Researcher: The target is a bacterial protein with a polymerase beta nucleotidyltransferase domain, and the binder is a nanobody, numbered sequentially along its chain.

Target: MTTEQQIVATFLPFAPEKIILFGSQAHGGNDEFSDIDLIIVYKTEKRFMDRLRDLYMAWNFSKAVDILAYTPDEFNMMIRENPFIQDAVANGKTLYARPH

Starting binder: QVQLVESGGGLVQAGDSLRLSCAASGRTFDISRMGWFRQAPGKERERVASIILIIDYIDYADSVKGRFTISRDNAKRTLYLQMNTLKPEDTAVYYCAAKDLPRGKYWGQGTQVTVSS

Backbone model:
Amino acid sequence: MTTEQQIVATFLPFAPEKIILFGSQAHGGNDEFSDIDLIIVYKTEKRFMDRLRDLYMAWNFSKAVDILAYTPDEFNMMIRENPFIQDAVANGKTLYARPH
Amino acid sequence: QVQLVESGGGLVQAGDSLRLSCAASGRTFDISRMGWFRQAPGKERERVASIILIIDYIDYADSVKGRFTISRDNAKRTLYLQMNTLKPEDTAVYYCAAKDLPRGKYWGQGTQVTVSS
């Protein structure tokens, strides 16, 4: 099972709308802080910190991961207004998108 | 805009202990991960230890497991590295670092640790 398949399998139980791999792993490099940078978009009523706690506790792989967790509405705002997120989405790899 | 300032480095003998401190200031509330890195002469910088702040998830490089301990004091906005049983191979400049997605990565100026045999 590839690292990308492991990422999707790990977070699919959260019923995500989208999982995006970005940063050094999306370009074949390594980030000194983390090997894997993810945006996970899913519906939730939880506060941002509680989302991170849930998602990090689900991560059971030896590689270091950094996670940005947005609701769909938050993500839509971020891709309109935040240059870092715009770049991450434009140059990142969509690992999962929910069919509609 | 996060500023990181390391302290606690010095010259010690093999087997000694040192405690490094990293004081964080500025816009620190969004920092998701902090860590210690080191760079020995002629080598690439390597991760020594890091912590995901919200859940206290800690990882260590294999070469320091059981000897080094990362910890923090949130009230003082300070990260620590307790280094026990130091070896000459631990000689390096030690850097404190912080990651604040989406804003980026911040590095301190470094503190020299020299371990003589």
């Amino acid at each position: 099972m590839t690292t990308e398949q492991q990422i999707v399998a790990t977070f699919l139980p959260f019923a995500p709308e989208k999982i995006i791999l970005f940063g050094s792993q999306a370009h074949g490099g390594n980030d000194e802080f983390s090997d894997i940078d993810l945006i996970i978009v899913y519906k939730t009523e939880k506060r941002f910190m509680d989302r991170l706690r849930d998602l990090y506790m689900a991560w059971n792989f030896s590689k270091a991961v950094d996670i940005l967790a947005y609701t769909p509405d938050e993500f839509n705002m971020m891709i309109r207004e935040n240059p870092f997120i715009q770049d991450a989405v434009a140059n990142g790899k969509t690992l999962y998108a929910r069919p509609h | 805009q996060v500023q990181l300032v390391e302290s606690g480095g010095g010259l010690v003998q093999a087997g000694d202990s040192l405690r490094l401190s990293c004081a964080a200031s500025g816009r620190t509330f969004d920092i998701s991960r902090m860590g210690w890195f080191r760079q020995a002469p002629g080598k690439e910088r390597e991760r020594v230890a890091s912590i995901i702040l919200i859940i206290d998830y800690i990882d260590y490089a294999d070469s320091v497991k059981g000897r080094f301990t990362i910890s923090r004091d949130n009230a003082k906005r300070t990260l620590y590295l307790q280094m026990n049983t130091l070896k000459p191979e631990d000689t390096a400049v030690y850097y404190c670092a912080a990651k604040d997605l989406p804003r980026g990565k911040y590095w301190g100026q470094g503190t020299q640790v020299t371990v003589s045999s």

What is the site like?

Modeller: It spans an acidic target loop around Phe33, strands carrying Asp37, Asp66 and Leu68, and a largely hydrophobic surface including Met49, Tyr56 and Phe84. All structures and binding effects here are computed, not measured. Each step changes the parent, the best binder so far.

Researcher: In CDR2, Ile54 touches target Met49, and Ile55 touches Arg53 and Tyr56; Ala98 in CDR3 grazes target Phe33. Does Ile54→Trp, Ile55→Trp and Ala98→Trp give better binding?

Modeller: No, predicted binding is worse. No reliable pose emerges, perhaps because the rings are too bulky.

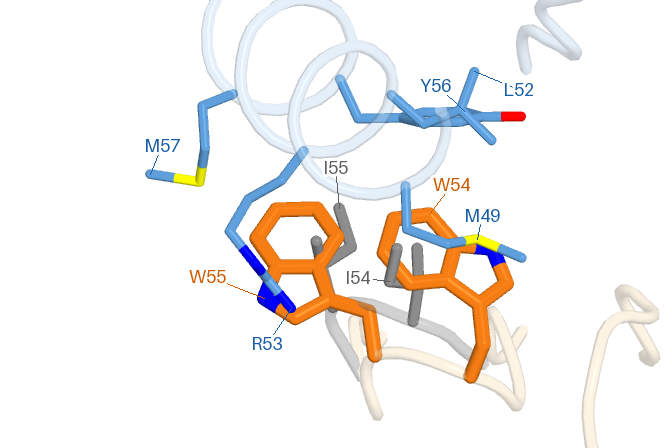
Ile54→Trp and Ile55→Trp near target Met49 and Tyr56, with old side chains gray, new ones orange and target residues blue. In every panel, a dashed line is a polar contact in that particular model; a bond that most other predictions lack is treated as absent in the text.

Researcher: Arg33 in CDR1 pairs with target Asp66, Lys99 in CDR3 with Asp31, Asp37 and Asp66, and Met34 brushes Phe33. Does Arg33→Leu, Met34→Trp and Lys99→Ile improve complementarity?

Modeller: No, modelled binding worsens, with no dependable pose. Hydrocarbon side chains cannot replace those salt bridges, a likely cost.

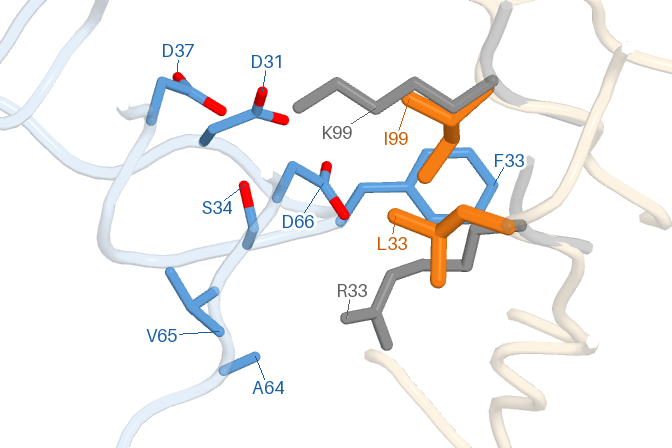
Lys99→Ile and Arg33→Leu near target Asp37 and Asp66.

Researcher: Arg33 also hydrogen-bonds to target Val65's backbone, Gly35 grazes Phe33, and Ile54 meets Met49. Is binding preserved with Arg33→Pro, Gly35→Glu and Ile54→Thr?

Modeller: No, it's predicted to fall, and placement is uncertain. Removing positive charge and adding negative probably suits this acidic patch poorly.

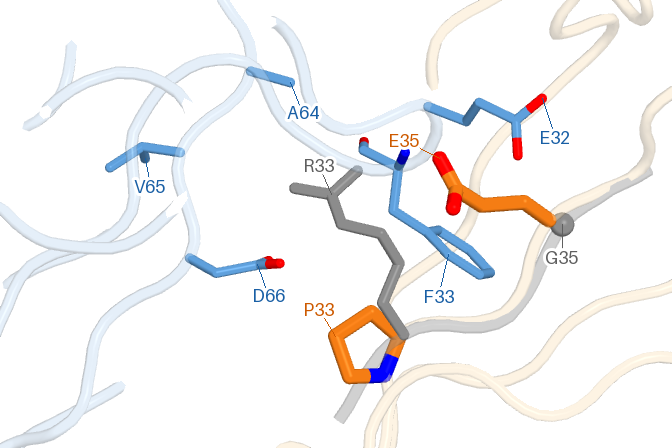
Arg33→Pro and Gly35→Glu near target Phe33 and Asp66.

Researcher: Ile52 rests on target Tyr56, and Ala97 on Phe33. Do Ile52→Met and Ala97→Leu make it bind better?

Modeller: No, worse in the prediction. Without a trustworthy pose, crowding is only a guess.

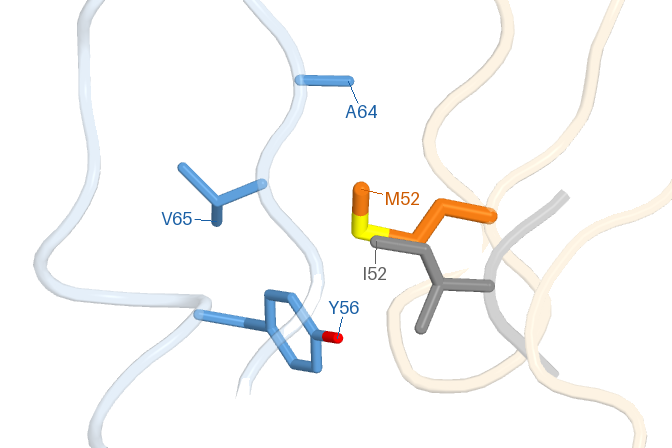
Ile52→Met near target Tyr56.

Researcher: In CDR3, Leu101 touches target Leu68 and Phe84, while Arg103 and Gly104 make no lasting contact. Does Leu101→Tyr, Arg103→Tyr and Gly104→Leu improve the fit?

Modeller: Yes, predicted binding improves, making this the parent. The pose shifts: Tyr101 reaches target Phe48 and Tyr70, while Tyr103 lies against Phe22, Asp66, Leu68 and Phe84 and hydrogen-bonds to Asp37. Leu104 stays clear. Tyrosine's ring and hydroxyl plausibly suit a hydrophobic patch with an acidic rim.

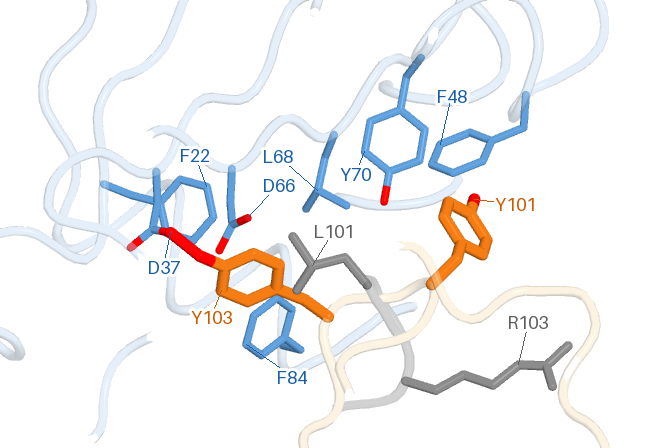
Leu101→Tyr and Arg103→Tyr near target Phe22, Phe48 and Phe84.

Researcher: Pro102 skims target Phe84 and nearby residues; Lys105 pairs with Glu32 and touches Phe33. Does binding survive Pro102→Asn and Lys105→Ser?

Modeller: Yes, it's essentially preserved in the model, and the parent stays. Ser105 loses contact, but the pose shifts and binder Arg45 pairs with target Glu32, possibly compensating.

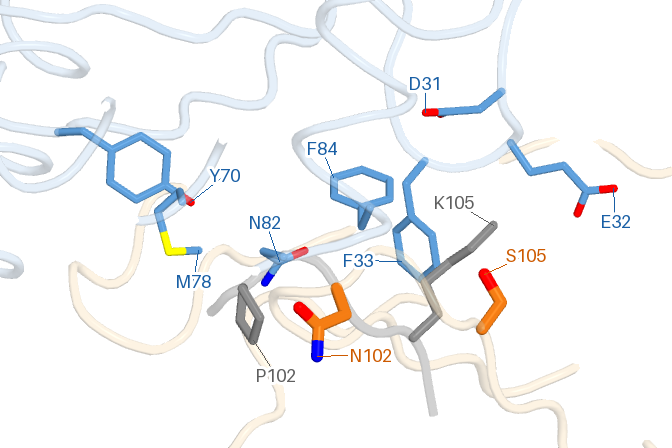
Lys105→Ser and Pro102→Asn near target Glu32 and Phe84.

Researcher: Arg33 holds target Asp66, Tyr101 meets Phe48, and Tyr103 covers Leu68 and Phe84. Is binding better with Arg33→Tyr, Tyr101→Gln and Tyr103→Arg?

Modeller: No, the prediction is far worse, with no credible pose. Losing the salt bridge and the aromatic packing could each contribute.

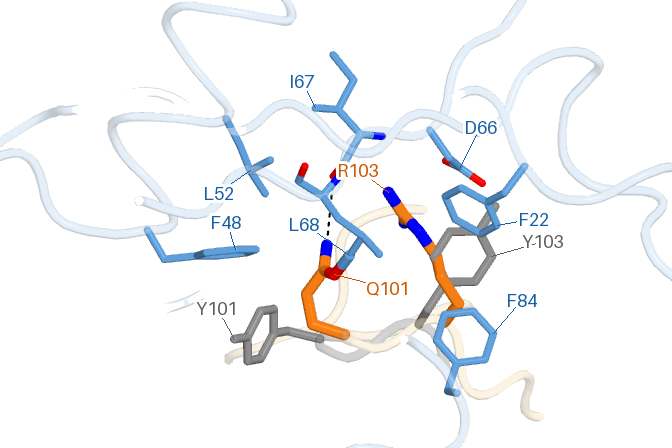
Tyr103→Arg and Tyr101→Gln near target Phe48 and Phe84.

Researcher: Ala97 touches target Phe33, Pro102 skims Phe84, and Tyr103 fills the patch beside it. Does Ala97→Val, Pro102→Lys and Tyr103→Gly improve complementarity?

Modeller: No, computed binding worsens. In a shifted pose, Val97 keeps target Phe33, but Lys102 and Gly103 hold nothing steadily. The missing ring is a likely cause.

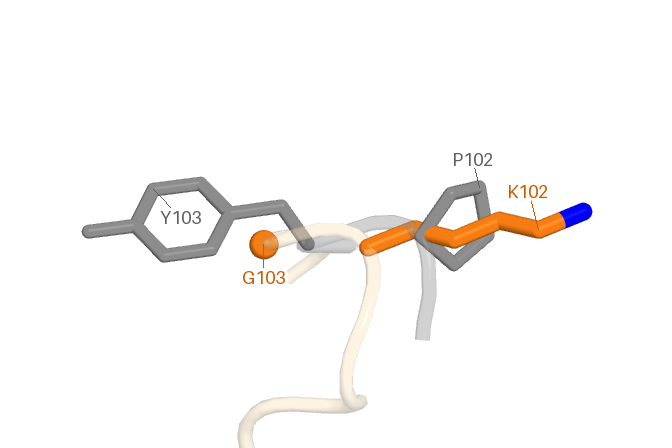
Tyr103→Gly and Pro102→Lys, with no target residue close enough to draw.

Researcher: Arg33 and Lys99 both pair with target Asp66, and Gly35 grazes Phe33. Is binding preserved with Arg33→Asp, Gly35→Leu and Lys99→Met?

Modeller: No, it's predicted to drop sharply. No firm pose appears; acid facing acid, without the lysine, probably repels.

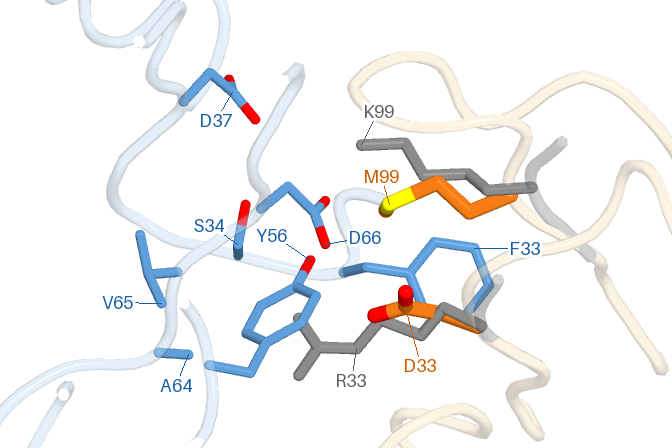
Arg33→Asp and Lys99→Met near target Asp37 and Asp66.

Researcher: Gly35 borders target Phe33, Ile55 touches Arg53, Tyr56, Met57 and Phe61, and Tyr101 meets Phe48 and Tyr70. Does Gly35→Tyr, Ile55→Leu and Tyr101→Val bind better?

Modeller: No, predicted binding is worse, and the pose is unresolved. Binder position 35 may lack room for a ring.

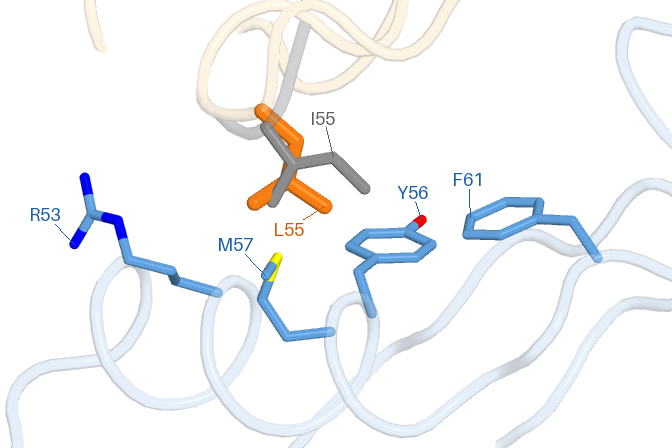
Ile55→Leu near target Tyr56 and Phe61.

Researcher: Gly35 adjoins target Phe33, Ile52 touches Tyr56 and Phe61, and Lys105 pairs with Glu32. Does Gly35→Met, Ile52→Lys and Lys105→Arg improve the fit?

Modeller: No, modelled binding worsens greatly, without a reliable pose. Burying lysine's charge could be costly, as could filling the glycine's space.

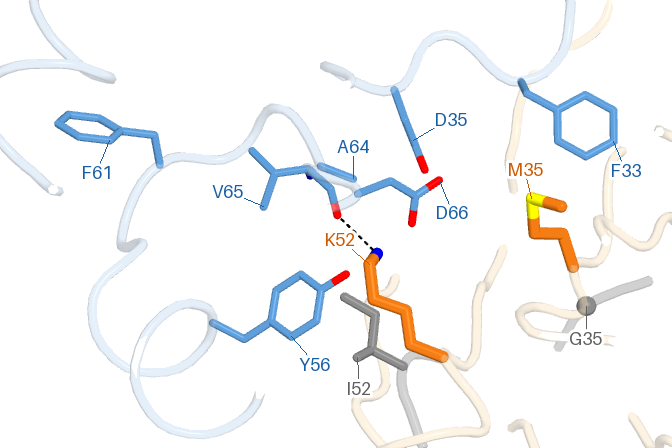
Ile52→Lys and Gly35→Met near target Phe33, Tyr56 and Phe61.

Researcher: Lys99 touches target Phe33 and pairs with Asp66; Pro102 only skims Phe84 and its surroundings. Is binding preserved with Lys99→Arg and Pro102→Asn?

Modeller: Preserved and improved, by prediction, so this becomes the parent. Arg99 keeps the same partners and Asn102 has no steady contact. Arginine's broad charged group may suit the aspartate, but the contacts don't settle why the pair helps.

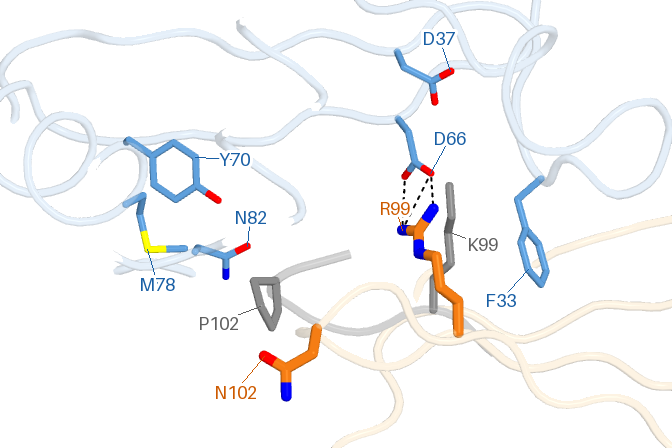
Lys99→Arg and Pro102→Asn near target Asp66 and Tyr70.

Researcher: Asp59 brushes target Ala64, Tyr103 touches Leu68 and Phe84, and Lys105 binds Glu32 and Asp31's backbone. Is binding better with Asp59→Val, Tyr103→Met and Lys105→Arg?

Modeller: No, far worse in the model. Yet Val59 contacts target Ala64, Met103 covers Phe22, Leu68 and Phe84, and Arg105 pairs with Asp31 and Glu32. Some contacts loosen elsewhere, including in CDR2, but that hardly explains so large a drop.

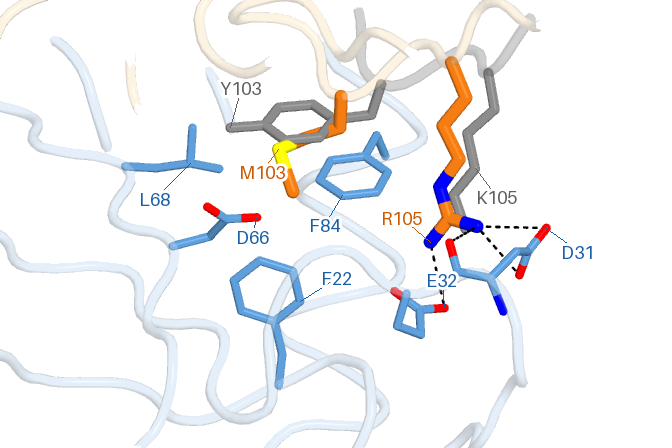
Tyr103→Met and Lys105→Arg near target Glu32 and Phe84.

Researcher: Ile54 touches target Met49, while binder Asp56 and Ile58 have no stable partner. Does Ile54→Leu, Asp56→Ser and Ile58→Pro improve complementarity?

Modeller: Yes, predicted binding improves greatly, and this is the new parent. Leu54 nestles against target Met49, Leu52 and Arg53, while binder Ile55 and Tyr57 gain target Phe61. Leucine may fit the helix better, or Ser56 and Pro58, still out of contact, may reshape CDR2.

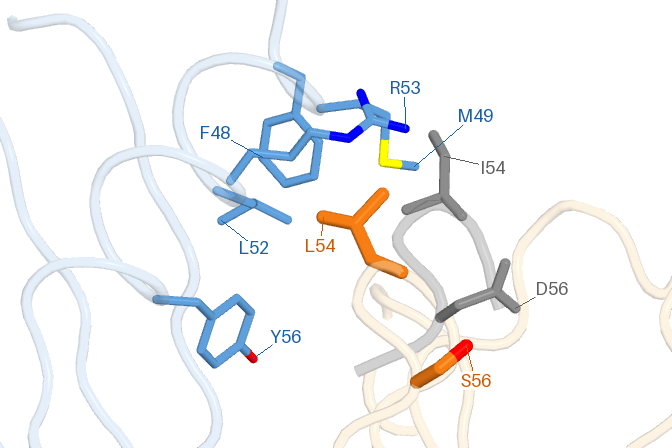
Ile54→Leu and Asp56→Ser near target Met49, Leu52 and Arg53.

Researcher: Binder Phe29 has no steady contact, and Lys105 lies on target Phe33. Does binding survive Phe29→Asp and Lys105→Ser?

Modeller: No, it's predicted to fall steeply. Ser105 still touches target Phe33, but binder Ile55 and Tyr57 lose target Phe61. An earlier variant tolerated Ser105, so I suspect Phe29 supports the binder's loops.

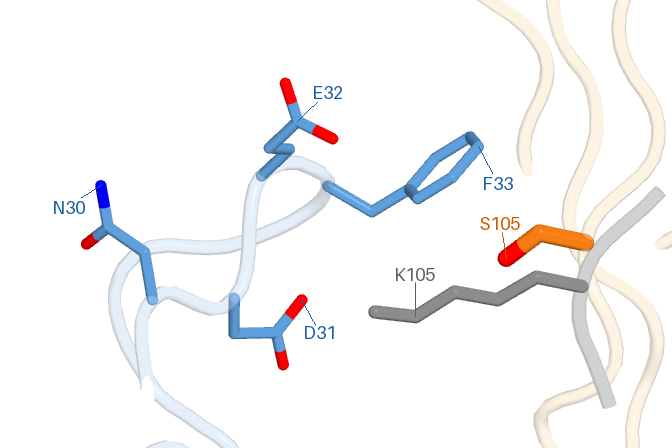
Lys105→Ser near target Glu32 and Phe33.

Researcher: Tyr57 rests on target Phe61, and Ala97 on Phe33. Do Tyr57→Trp and Ala97→Leu give better binding?

Modeller: No, computed binding is worse. Trp57 moves to target Tyr56 and Met57. Leu97 keeps Phe33, but binder Arg47 loses its bonds to target Glu32 and Asp35, suggesting the added bulk displaces that loop.

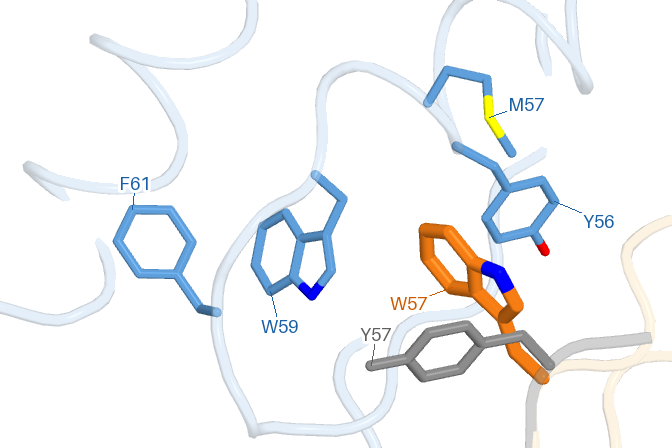
Tyr57→Trp near target Tyr56, Met57 and Phe61.

Researcher: Ser50 grazes target Phe33, Ile55 touches Tyr56 and Phe61, and Asp59 meets Ala64. Does Ser50→Tyr, Ile55→Tyr and Asp59→Leu improve the fit?

Modeller: No, predicted binding worsens greatly, leaving no convincing pose. The rings may overfill the interface.

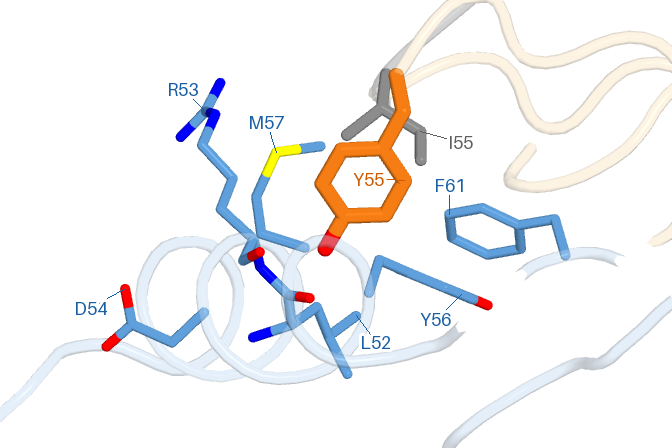
Ile55→Tyr near target Tyr56 and Phe61.

Researcher: Leu54 contacts target Met49, Leu52 and Arg53, and Tyr57 contacts Phe61. Is binding preserved with Leu54→Trp and Tyr57→Trp?

Modeller: No, it's much reduced in the model. Trp54 loses target Arg53, and Trp57 trades Phe61 for Tyr56 and Met57. Binder Arg99 also releases target Asp37, and Tyr101 leaves Phe48, so the bulk may unseat CDR3 too.

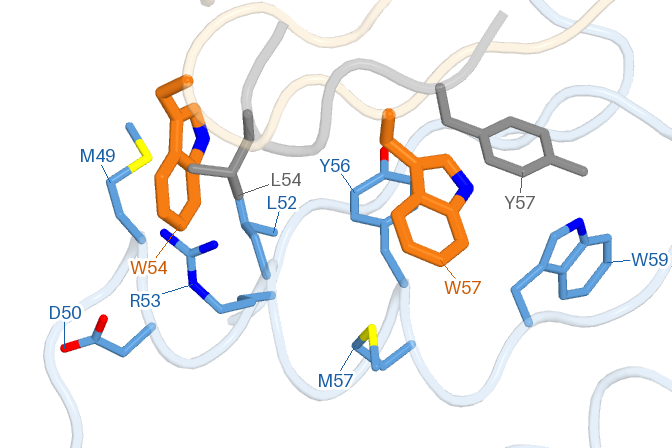
Leu54→Trp and Tyr57→Trp near target Met49 and Tyr56.

Researcher: Which design comes out best?

Modeller: The one carrying Ile54→Leu, Asp56→Ser, Ile58→Pro, Lys99→Arg, Leu101→Tyr, Pro102→Asn, Arg103→Tyr and Gly104→Leu. It is predicted to bind far better than the start, with a confidently modelled interface.

Its sequence: QVQLVESGGGLVQAGDSLRLSCAASGRTFDISRMGWFRQAPGKERERVASIILLISYPDYADSVKGRFTISRDNAKRTLYLQMNTLKPEDTAVYYCAARDYNYLKYWGQGTQVTVSS

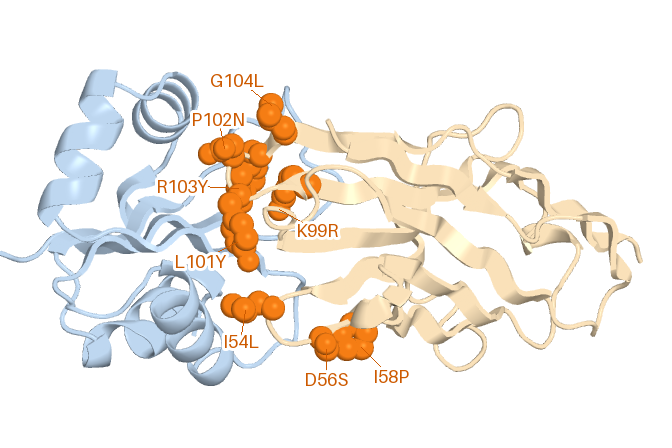
The final complex, with the target pale blue, the binder pale orange and changed side chains as orange spheres.

Researcher: What does this target want from a binder?

Modeller: The predictions favor positive charge at its acidic patch: binder Arg33 and Arg99 against target Asp66, Arg99 also against Asp37, and Arg47 against Asp35. They favor tyrosines at binder 101 and 103, facing target Phe48 and the Phe22, Leu68 and Phe84 patch. In CDR2, they favor medium aliphatic side chains, Ile52, Leu54 and Ile55, along the target helix, with Tyr57 on target Phe61.

They disfavor removing the charge at binder 33 or 99, enlarging Gly35 or Ala97 beside target Phe33, adding bulkier rings to CDR2, and replacing Tyr103 or, possibly, Phe29. Because the changes come in groups, each preference remains an inference.